Designing a minibinder against a Bacillaceae nucleotidyltransferase

The target is a nucleotidyltransferase from Bacillaceae, or possibly one domain of it. The site spans helices and neighbouring loops, with a mix of hydrophobic side chains, charged groups and exposed backbone.

Target sequence: MHFQPVLKLLEEHEVPYSIGGSLLLFLKGLPVQPNDVDLLVKPENFTQAKQVLQKRAVQTEDKPPQGCYSTKACTTFTVLDDIQVDLMTDFAITYKDNLFRMPFTAVMEQTAVGILPLSSMEAWYVMYWLLPRKKEKRKLMENYFRLHGLPNRKILEEARRIGMPAEADHAISKLLRKL

The starting 69-residue minibinder: PDYRNFSLDELLDGKFDFPEWAKALKAGDREAAFMILKILLDAHEQARKTGKVPEFFRWHRAFLDELRK

Modelled complex:
């Protein structure tokens, strides 16, 4: 696992980023395997971030929006022959004509490996309702919220206002009532 | 502090110094942070291969609790 060169390279070039996906959950102490590196940047930083990461990439694939996947830009890198990095800006999923767009957040938070810029757990929880096969991650995140609260509860409230699948809306409502 | 060559068993046996690692991380030592990340990811993979995932995550959460103080 060679995630560290990717993060170090962005920091050396002063590219603002945040960590999402399974690596975020792992850094928060959840028992998930961090298979990929999901990195978010603001739209104005995407071109620079892409150029910087290409220095370490053996393969690059641009992924245009398709179907319900409405992300503005996504580039996948294969780094050191076995590590996949997803670089995204304006990460978004459409459900029945309702668009949920991941807000860019980069909270400098103490982790087991130092102070790192982390994305919002609440935003990724919403995304995991809109992505296939994320039930186990959602369960782990719900337990995390019960132990630690909802510092970004307005993200959950906005997701309900935008419109979510019925099961997702029920689960979110339950968290908001209890926490 | 020696961030290299830690095995999963050495990690679980407490052969590292939580306060020393925490001191380096709180001082903003980014090289230490990236080396510790490598150790954690390698240890997690070893825990998967040897059936010690619950033990690894108990250790990981204890370390996070120390850092949050």
């Amino acid at each position: 696992m060679h995630f560290q060169p990717v993060l170090k390279l962005l920091e050396e070039h002063e590219v603002p980023y945040s960590i999402g996906g399974s690596l975020l959950l792992f850094l928060k102490g959840l028992p998930v395997q961090p298979n990929d590196v999901d990195l978010l940047v603001k739209p104005e930083n995407f071109t620079q971030a892409k150029q910087v990461l290409q220095k370490r990439a053996v393969q690059t694939e641009d992924k245009p929006p398709q179907g319900c996947y409405s992300t503005k830009a996504c580039t996948t890198f294969t780094v050191l022959d076995d590590i996949q990095v997803d670089l995204m800006t304006d990460f978004a999923i459409t459900y029945k004509d309702n668009l949920f767009r991941m807000p860019f957040t980069a909270v400098m938070e103490q982790t087991a490996v130092g102070i790192l810029p982390l994305s919002s757990m609440e935003a990724w929880y919403v995304m995991y309702w809109l992505l296939p096969r994320k039930k186990e991650k959602r369960k782990l995140m719900e337990n995390y919220f019960r132990l630690h609260g909802l510092p970004n509860r307005k993200i959950l409230e906005e997701a309900r206002r935008i419109g979510m699948p019925a099961e997702a809306d029920h689960a979110i409502s339950k968290l908001l009532r209890k926490l | 502090p020696d961030y290299r060559n830690f095995s999963l068993d050495e990690l679980l046996d407490g052969k590292f110094d939580f306060p020393e690692w925490a001191k380096a991380l709180k001082a903003g030592d980014r090289e230490a942070a990236f080396m510790i990340l490598k150790i954690l990811l390698d240890a997690h993979e070893q825990a998967r291969k040897t059936g010690k995932v619950p033990e690894f995550f108990r250790w990981h959460r204890a370390f996070l609790d120390e850092l949050r103080k």

All structures here are computed, and each effect on binding is a judgment from a model's assessment of the interface, not a measurement. Each trial makes a few swaps in the best design so far, which I'll call the reference.

Trial 1 swaps the binder's Arg30 to His, Leu40 to Ala and Leu67 to Trp. This variant is predicted to bind the target less avidly than the reference. The first two positions are in helix 3 and the last is in helix 4. Neither design can be placed reliably on the target, so contacts can't explain the drop.

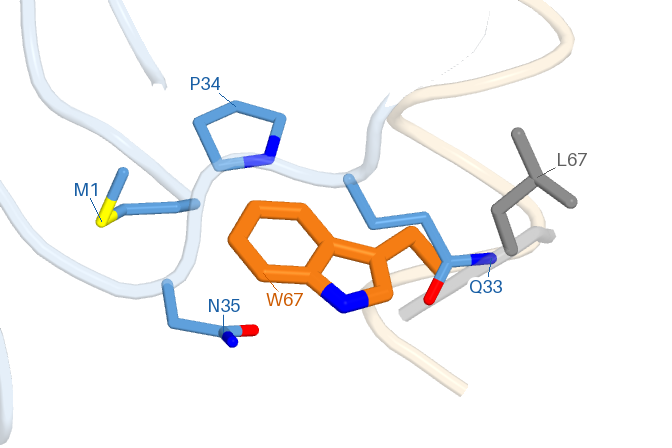
Leu67 to Trp near the target's Met1, Gln33 and Pro34, with the old binder laid onto the new pose, the old side chain gray, the new one orange and target residues blue. These views use one predicted model apiece and draw its polar contacts as dashes; some don't hold up in repeat predictions, and the text doesn't count them.

Trial 2 swaps Leu41 to Ala and His44 to Tyr, both in helix 3. Here's the takeaway: predicted binding deteriorates. One side chain shrinks and the other grows, but the binder's placement stays uncertain, leaving no structural explanation. The start remains the reference.

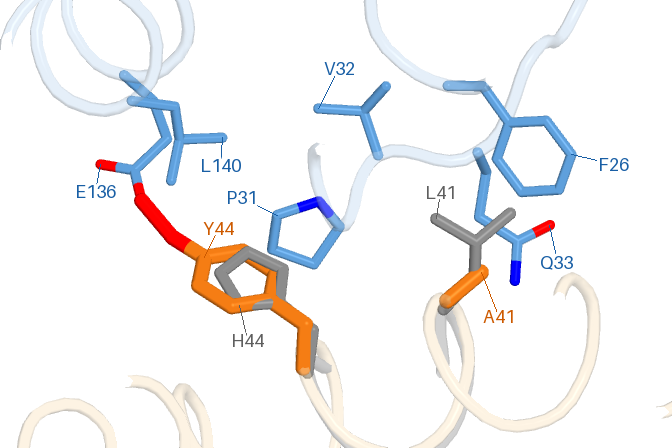
His44 to Tyr and Leu41 to Ala near the target's Phe26, Pro31 and Gln33, with the old binder laid onto the new pose.

Trial 3 swaps Lys26 to Ile in helix 2 and Leu67 to Met in helix 4. In this model, the pair appears to leave the binder worse at binding the target. Again there is no trustworthy interface to inspect, and neither swap is kept.

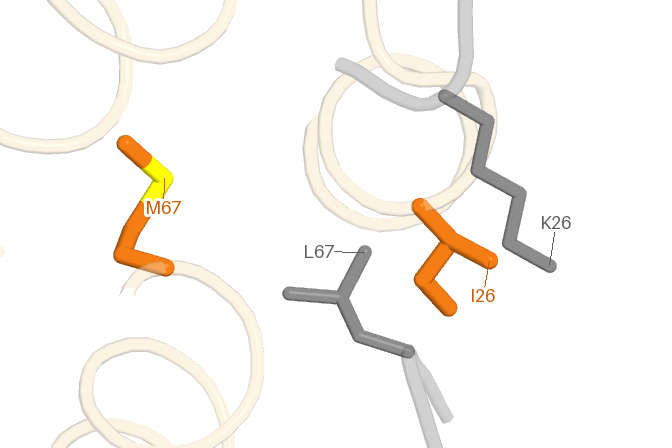
Leu67 to Met and Lys26 to Ile, overlaid on the new pose, with no target residue close enough to draw.

Trial 4 swaps Ala33 to Leu and Lys38 to Glu in helix 3. We'd expect binding to be much stronger than the reference's. The binder now settles into a defined position. Leu33 rests against the target's Val113, Gly114 and Leu116, while Glu38 hydrogen-bonds to the target's His2. Leucine plausibly reaches a hydrophobic patch that alanine is too short for, and glutamate may suit the histidine better than lysine does, though their contributions can't be separated. This becomes the reference.

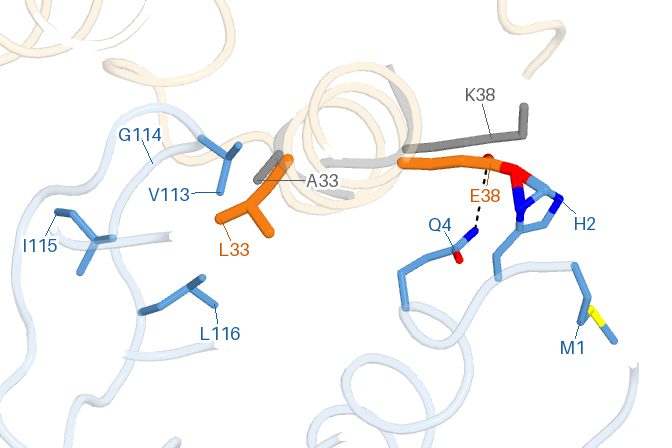
Ala33 to Leu and Lys38 to Glu with the target's His2, Val113, Gly114 and Leu116.

Trial 5 swaps Leu33 to Tyr and, in helix 4, Phe57 to Leu. The variant is expected to bind far less avidly than the reference. Before the swap, Phe57 lies against the target's Phe26, Gly29, Leu30 and Pro31; afterward, the whole binder loses its defined position. Tyrosine may be too bulky for the patch Leu33 occupies, or leucine may cover too little of the surface under the Phe57 ring.

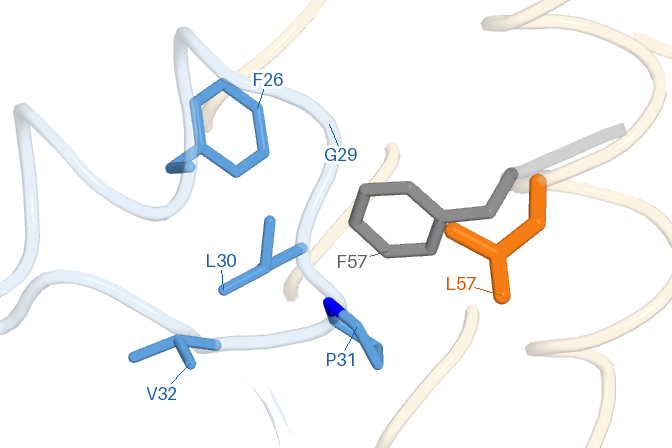
Phe57 to Leu, laid onto the earlier pose, beside the target's Phe26, Leu30 and Pro31.

Trial 6 swaps Phe34 to Lys in helix 3, plus Phe56 to Met and Phe63 to Leu in helix 4. The takeaway is that predicted binding deteriorates sharply. In the reference, Phe34 nestles against the target's Gln4, Leu7, Lys8 and Glu11, Phe56 meets its Phe26, and Phe63 meets its Ala112. The variant can't be placed reliably. Lost aromatic packing could be responsible, as could a new positive charge beside the target's Lys8.

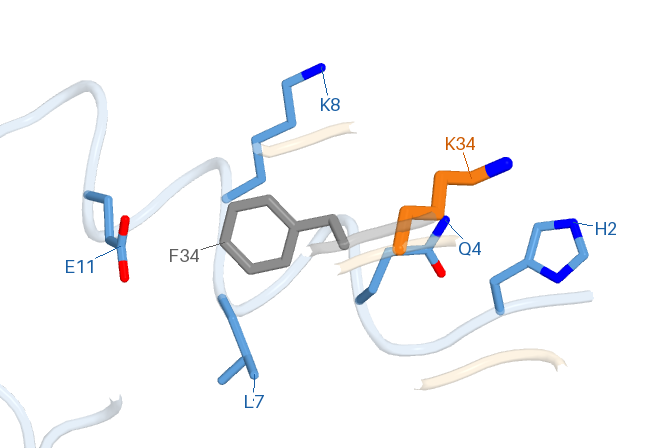
Phe34 to Lys, laid onto the earlier pose, beside the target's Gln4, Leu7, Lys8 and Glu11.

Trial 7 swaps Pro19 to Lys in helix 2 and Asp65 to Ala in helix 4. In this model, the binder appears much worse at binding. Neither position consistently touches the target before or after, and the binder's Leu37 even gains contact with the target's Gln4. The contacts don't explain this one.

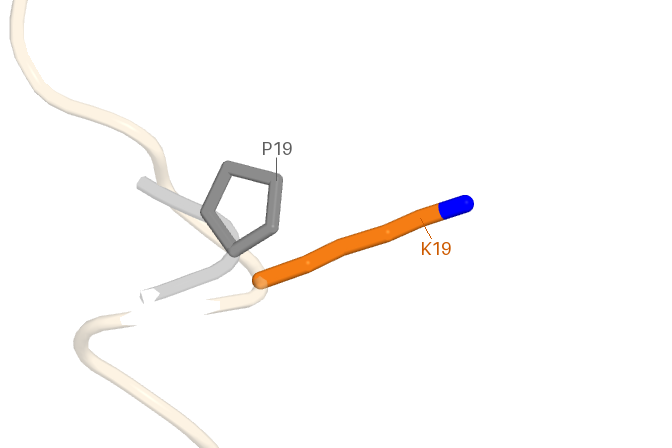
Pro19 to Lys, with no target residue close enough to draw.

Trial 8 swaps Val53 to Ile and Leu64 to Val in helix 4. We'd expect weaker binding than the reference's. Position 53 only grazes the target's Pro31 either way. Leu64 touches the target's Gln110, Thr111 and Ala112, whereas the shorter valine misses Gln110, and the binder's Leu25 also loses the target's Gly114. Looser packing along this stretch may be the cost. The trial 4 design remains the reference.

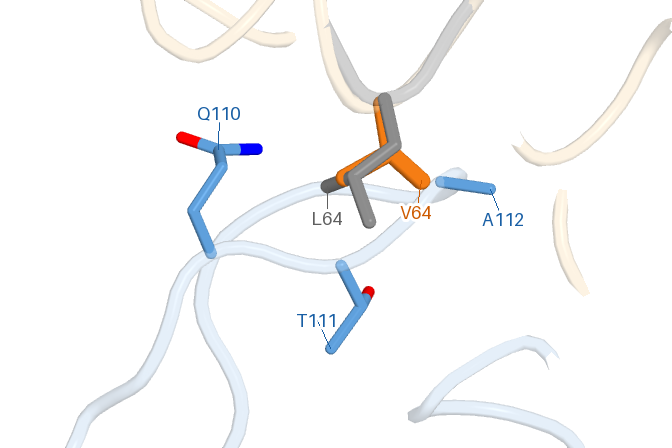
Leu64 to Val with the target's Gln110, Thr111 and Ala112.

Trial 9 swaps His44 to Tyr and Val53 to Thr. This variant is predicted to bind more avidly than the reference. His44 touches the target's Phe26 and hydrogen-bonds to its Gln33. Tyrosine gives up that bond but still touches both, and also reaches the target's Met1 and Pro34. Thr53 makes no lasting contact.

Elsewhere, the binder's Trp21, Leu37 and His60 gain contacts, while Leu25 and Leu41 lose some and Glu38 loses its hydrogen bond. The larger ring's coverage may help, though it isn't tested alone. Tyr44 was also in the unsuccessful trial 2, so context seems to matter. Both swaps carry forward.

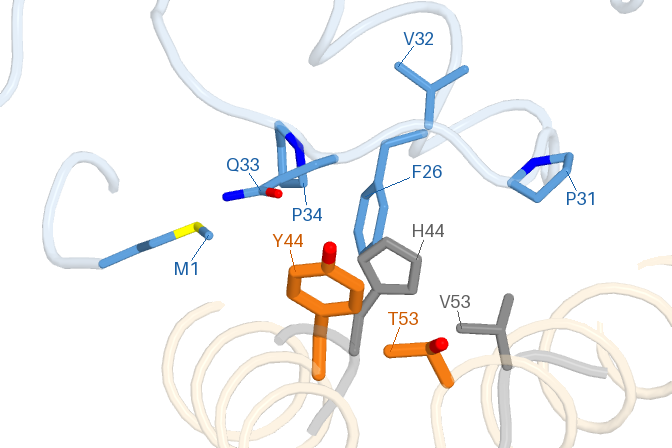
His44 to Tyr and Val53 to Thr with the target's Met1, Phe26, Pro31, Gln33 and Pro34.

Trial 10 swaps Phe18 to Lys and Leu25 to Phe in helix 2, and Ile36 to Tyr in helix 3. The takeaway here: modelled binding deteriorates badly. Leu25 and Ile36 both lean on the target's Val113 in the reference, and the variant has no dependable placement. Phe18 has no regular target contact, so any harm from lysine there may come through the binder's own fold.

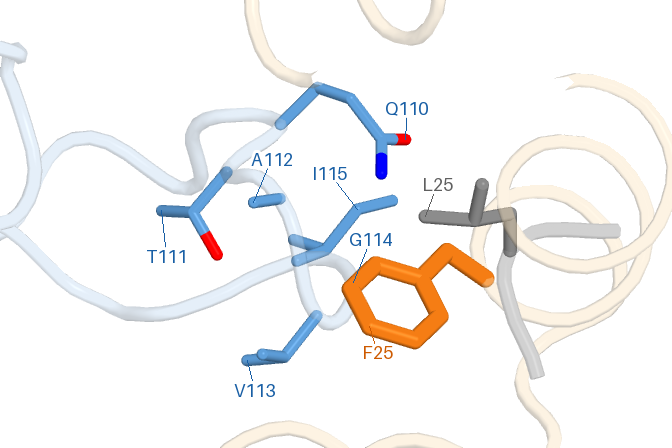
Leu25 to Phe, laid onto the earlier pose, beside the target's Gln110 through Ile115.

Trial 11 swaps Trp21 to Tyr in helix 2, again with Leu25 to Phe and Ile36 to Tyr. In this model, the set appears to leave the binder better at binding, and it becomes the reference. Tyr21 drops tryptophan's hydrogen bond to the target's Ala112 backbone, Tyr36 leaves the target's Val113, and position 25 shifts from that valine to Gly114.

The gains may be indirect. The binder's His60 now hydrogen-bonds to the target's Phe26 backbone and touches its Leu27, while the binder's Leu37 trades the target's Val113 for Leu116. A salt bridge from the binder's Glu31 to the target's Lys8 is lost. Comparison with trial 10 suggests the trouble there lies with Lys18, or with keeping Trp21 alongside the new rings.

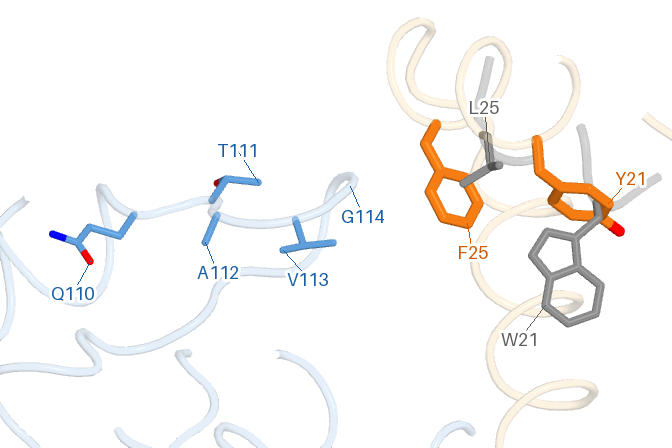
Leu25 to Phe and Trp21 to Tyr with the target's Gln110 through Gly114.

Trial 12 swaps Asp9 to Glu in helix 1, plus Met35 to Arg and Leu41 to Ala in helix 3. We'd expect stronger binding than the reference's. Positions 9 and 35 stay off the interface. Leu41 touches the target's His2, Phe3 and Phe26, and alanine keeps only His2, but the binder's Leu37 and Glu38 now reach the target's Phe3 and Gln4, respectively. A smaller side chain may let the helix settle closer in this background, although Ala41 was part of trial 2's loss and the other swaps could contribute. All three are kept.

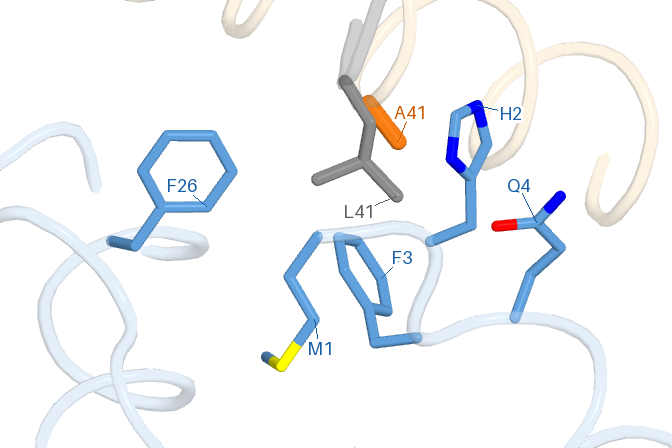
Leu41 to Ala with the target's His2, Phe3, Gln4 and Phe26.

Trial 13 swaps Phe25 to Lys, Leu67 to Met and Arg68 to Lys. The variant is predicted to bind far less avidly than the reference. Phe25 by now only brushes the target's Ala112 and Ile115. Lys25 hydrogen-bonds to the target's Gln110, which Met67 also newly touches, and position 68 stays marginal. The binder's Tyr21 gains backbone hydrogen bonds too, but Leu33 loses the target's Ile115 and Leu116, and Leu37 also loses that leucine. New polar contacts apparently don't repay the lost hydrophobic packing.

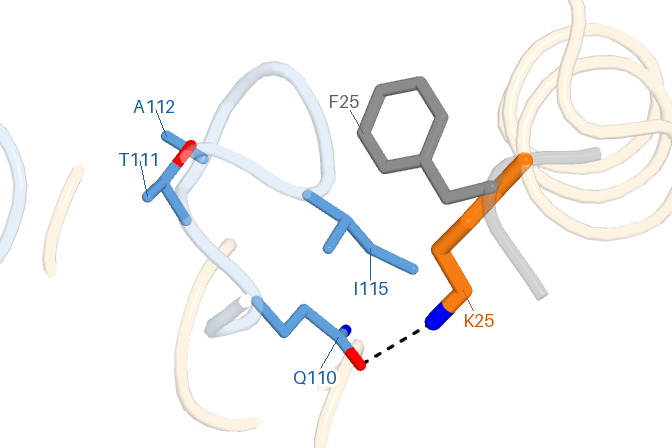
Phe25 to Lys with the target's Gln110, Thr111, Ala112 and Ile115.

Trial 14 swaps Leu33 to Ala, Glu38 to Arg and His60 to Phe. The upshot is that predicted binding deteriorates steeply, and the binder's placement becomes uncertain. Alanine removes the bulk that meets the target's Ile115 and Leu116, arginine reverses the charge beside its Gln4, and a phenylalanine ring can't hydrogen-bond to its Phe26 backbone as histidine does. Any of these could matter.

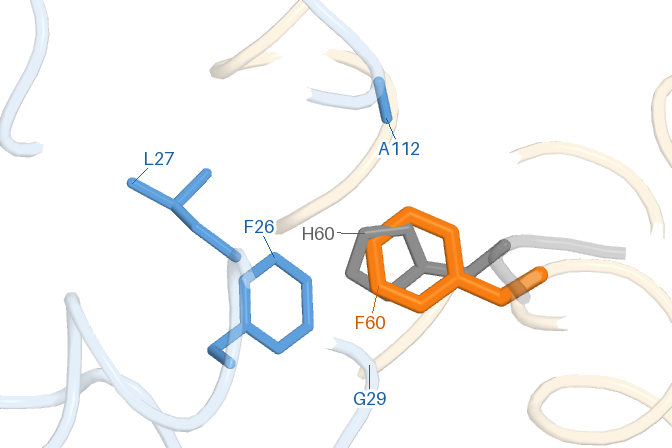
His60 to Phe with the target's Phe26, Leu27, Gly29 and Ala112.

Trial 15 swaps Phe25 to Trp, Phe57 to Leu and Arg61 to Lys. In this model, the binder appears to end up much worse at binding. Trp25 reaches the target's Val113 and Gly114, and Tyr44 picks up the target's Val32. However, Leu57 keeps only the target's Pro31, losing Phe26 and Leu30, and Lys61 lacks arginine's hydrogen bond to the target's Gly29 backbone. The shorter side chains probably loosen helix 4's hold on this loop.

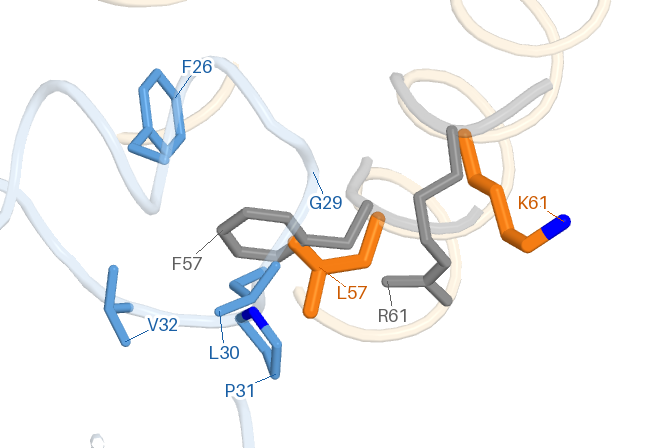
Phe57 to Leu and Arg61 to Lys with the target's Phe26, Gly29, Leu30 and Pro31.

Trial 16 swaps Arg30 to Tyr, Phe57 to Glu and Phe63 to Lys. We'd expect far weaker binding than the reference's, and no clear binding arrangement emerges. Arg30 forms a salt bridge with the target's Glu11 and a hydrogen bond to its Ile115 backbone. Tyrosine can't supply that charge, and Glu57 puts an acid where a ring met hydrophobic surface, so either could be costly. Phe63 no longer touches the target consistently in the reference.

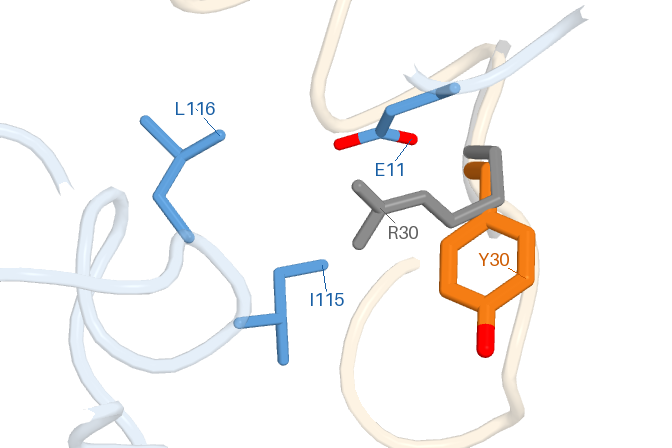
Arg30 to Tyr, laid onto the earlier pose, beside the target's Glu11, Ile115 and Leu116.

The best design overall comes from trial 12 and is predicted to bind far better than the start, with a confidently modelled interface. It carries Glu9, Tyr21, Phe25, Leu33, Arg35, Tyr36, Glu38, Ala41, Tyr44 and Thr53.

Final sequence: PDYRNFSLEELLDGKFDFPEYAKAFKAGDREALFRYLEILADAYEQARKTGKTPEFFRWHRAFLDELRK

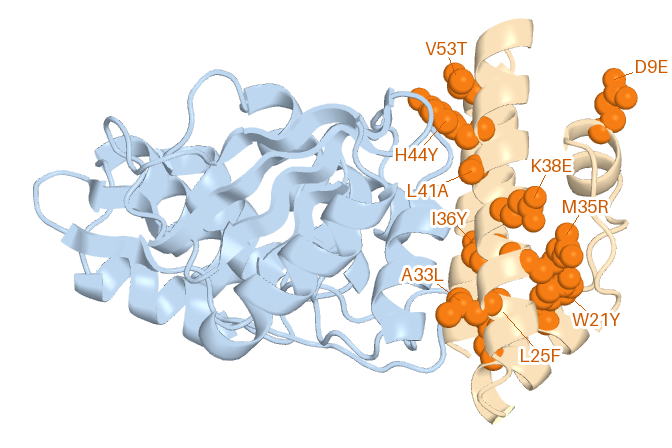
The final complex, with the target pale blue, the binder pale orange and side chains that differ from the start as orange spheres.

For this target, the predictions favor an interface carried by binder helices 3 and 4, though no swap is tested alone. On helix 3, they favor leucines at 33 and 37 against the patch formed by the target's Phe3, Ile115 and Leu116, and an aromatic ring at 34 beside its Leu7. Once the binder is seated, they also favor a small residue at 41 and tyrosine at 44. The binder's Leu40, Tyr44, Phe56 and Phe57 gather around the target's Phe26, with Phe57 also covering the target's Leu30 and Pro31.

Around that core, the predictions favor keeping Arg30 opposite the target's Glu11, His60 and Arg61 for hydrogen bonds to the target's backbone, and Asp42 and Glu45 for bonds to its N-terminal residues. They argue against shrinking or charging Phe57, putting lysine at 34, moving Leu33 to a much smaller or larger residue, and buying polar contacts at the edge at the expense of central hydrophobic packing.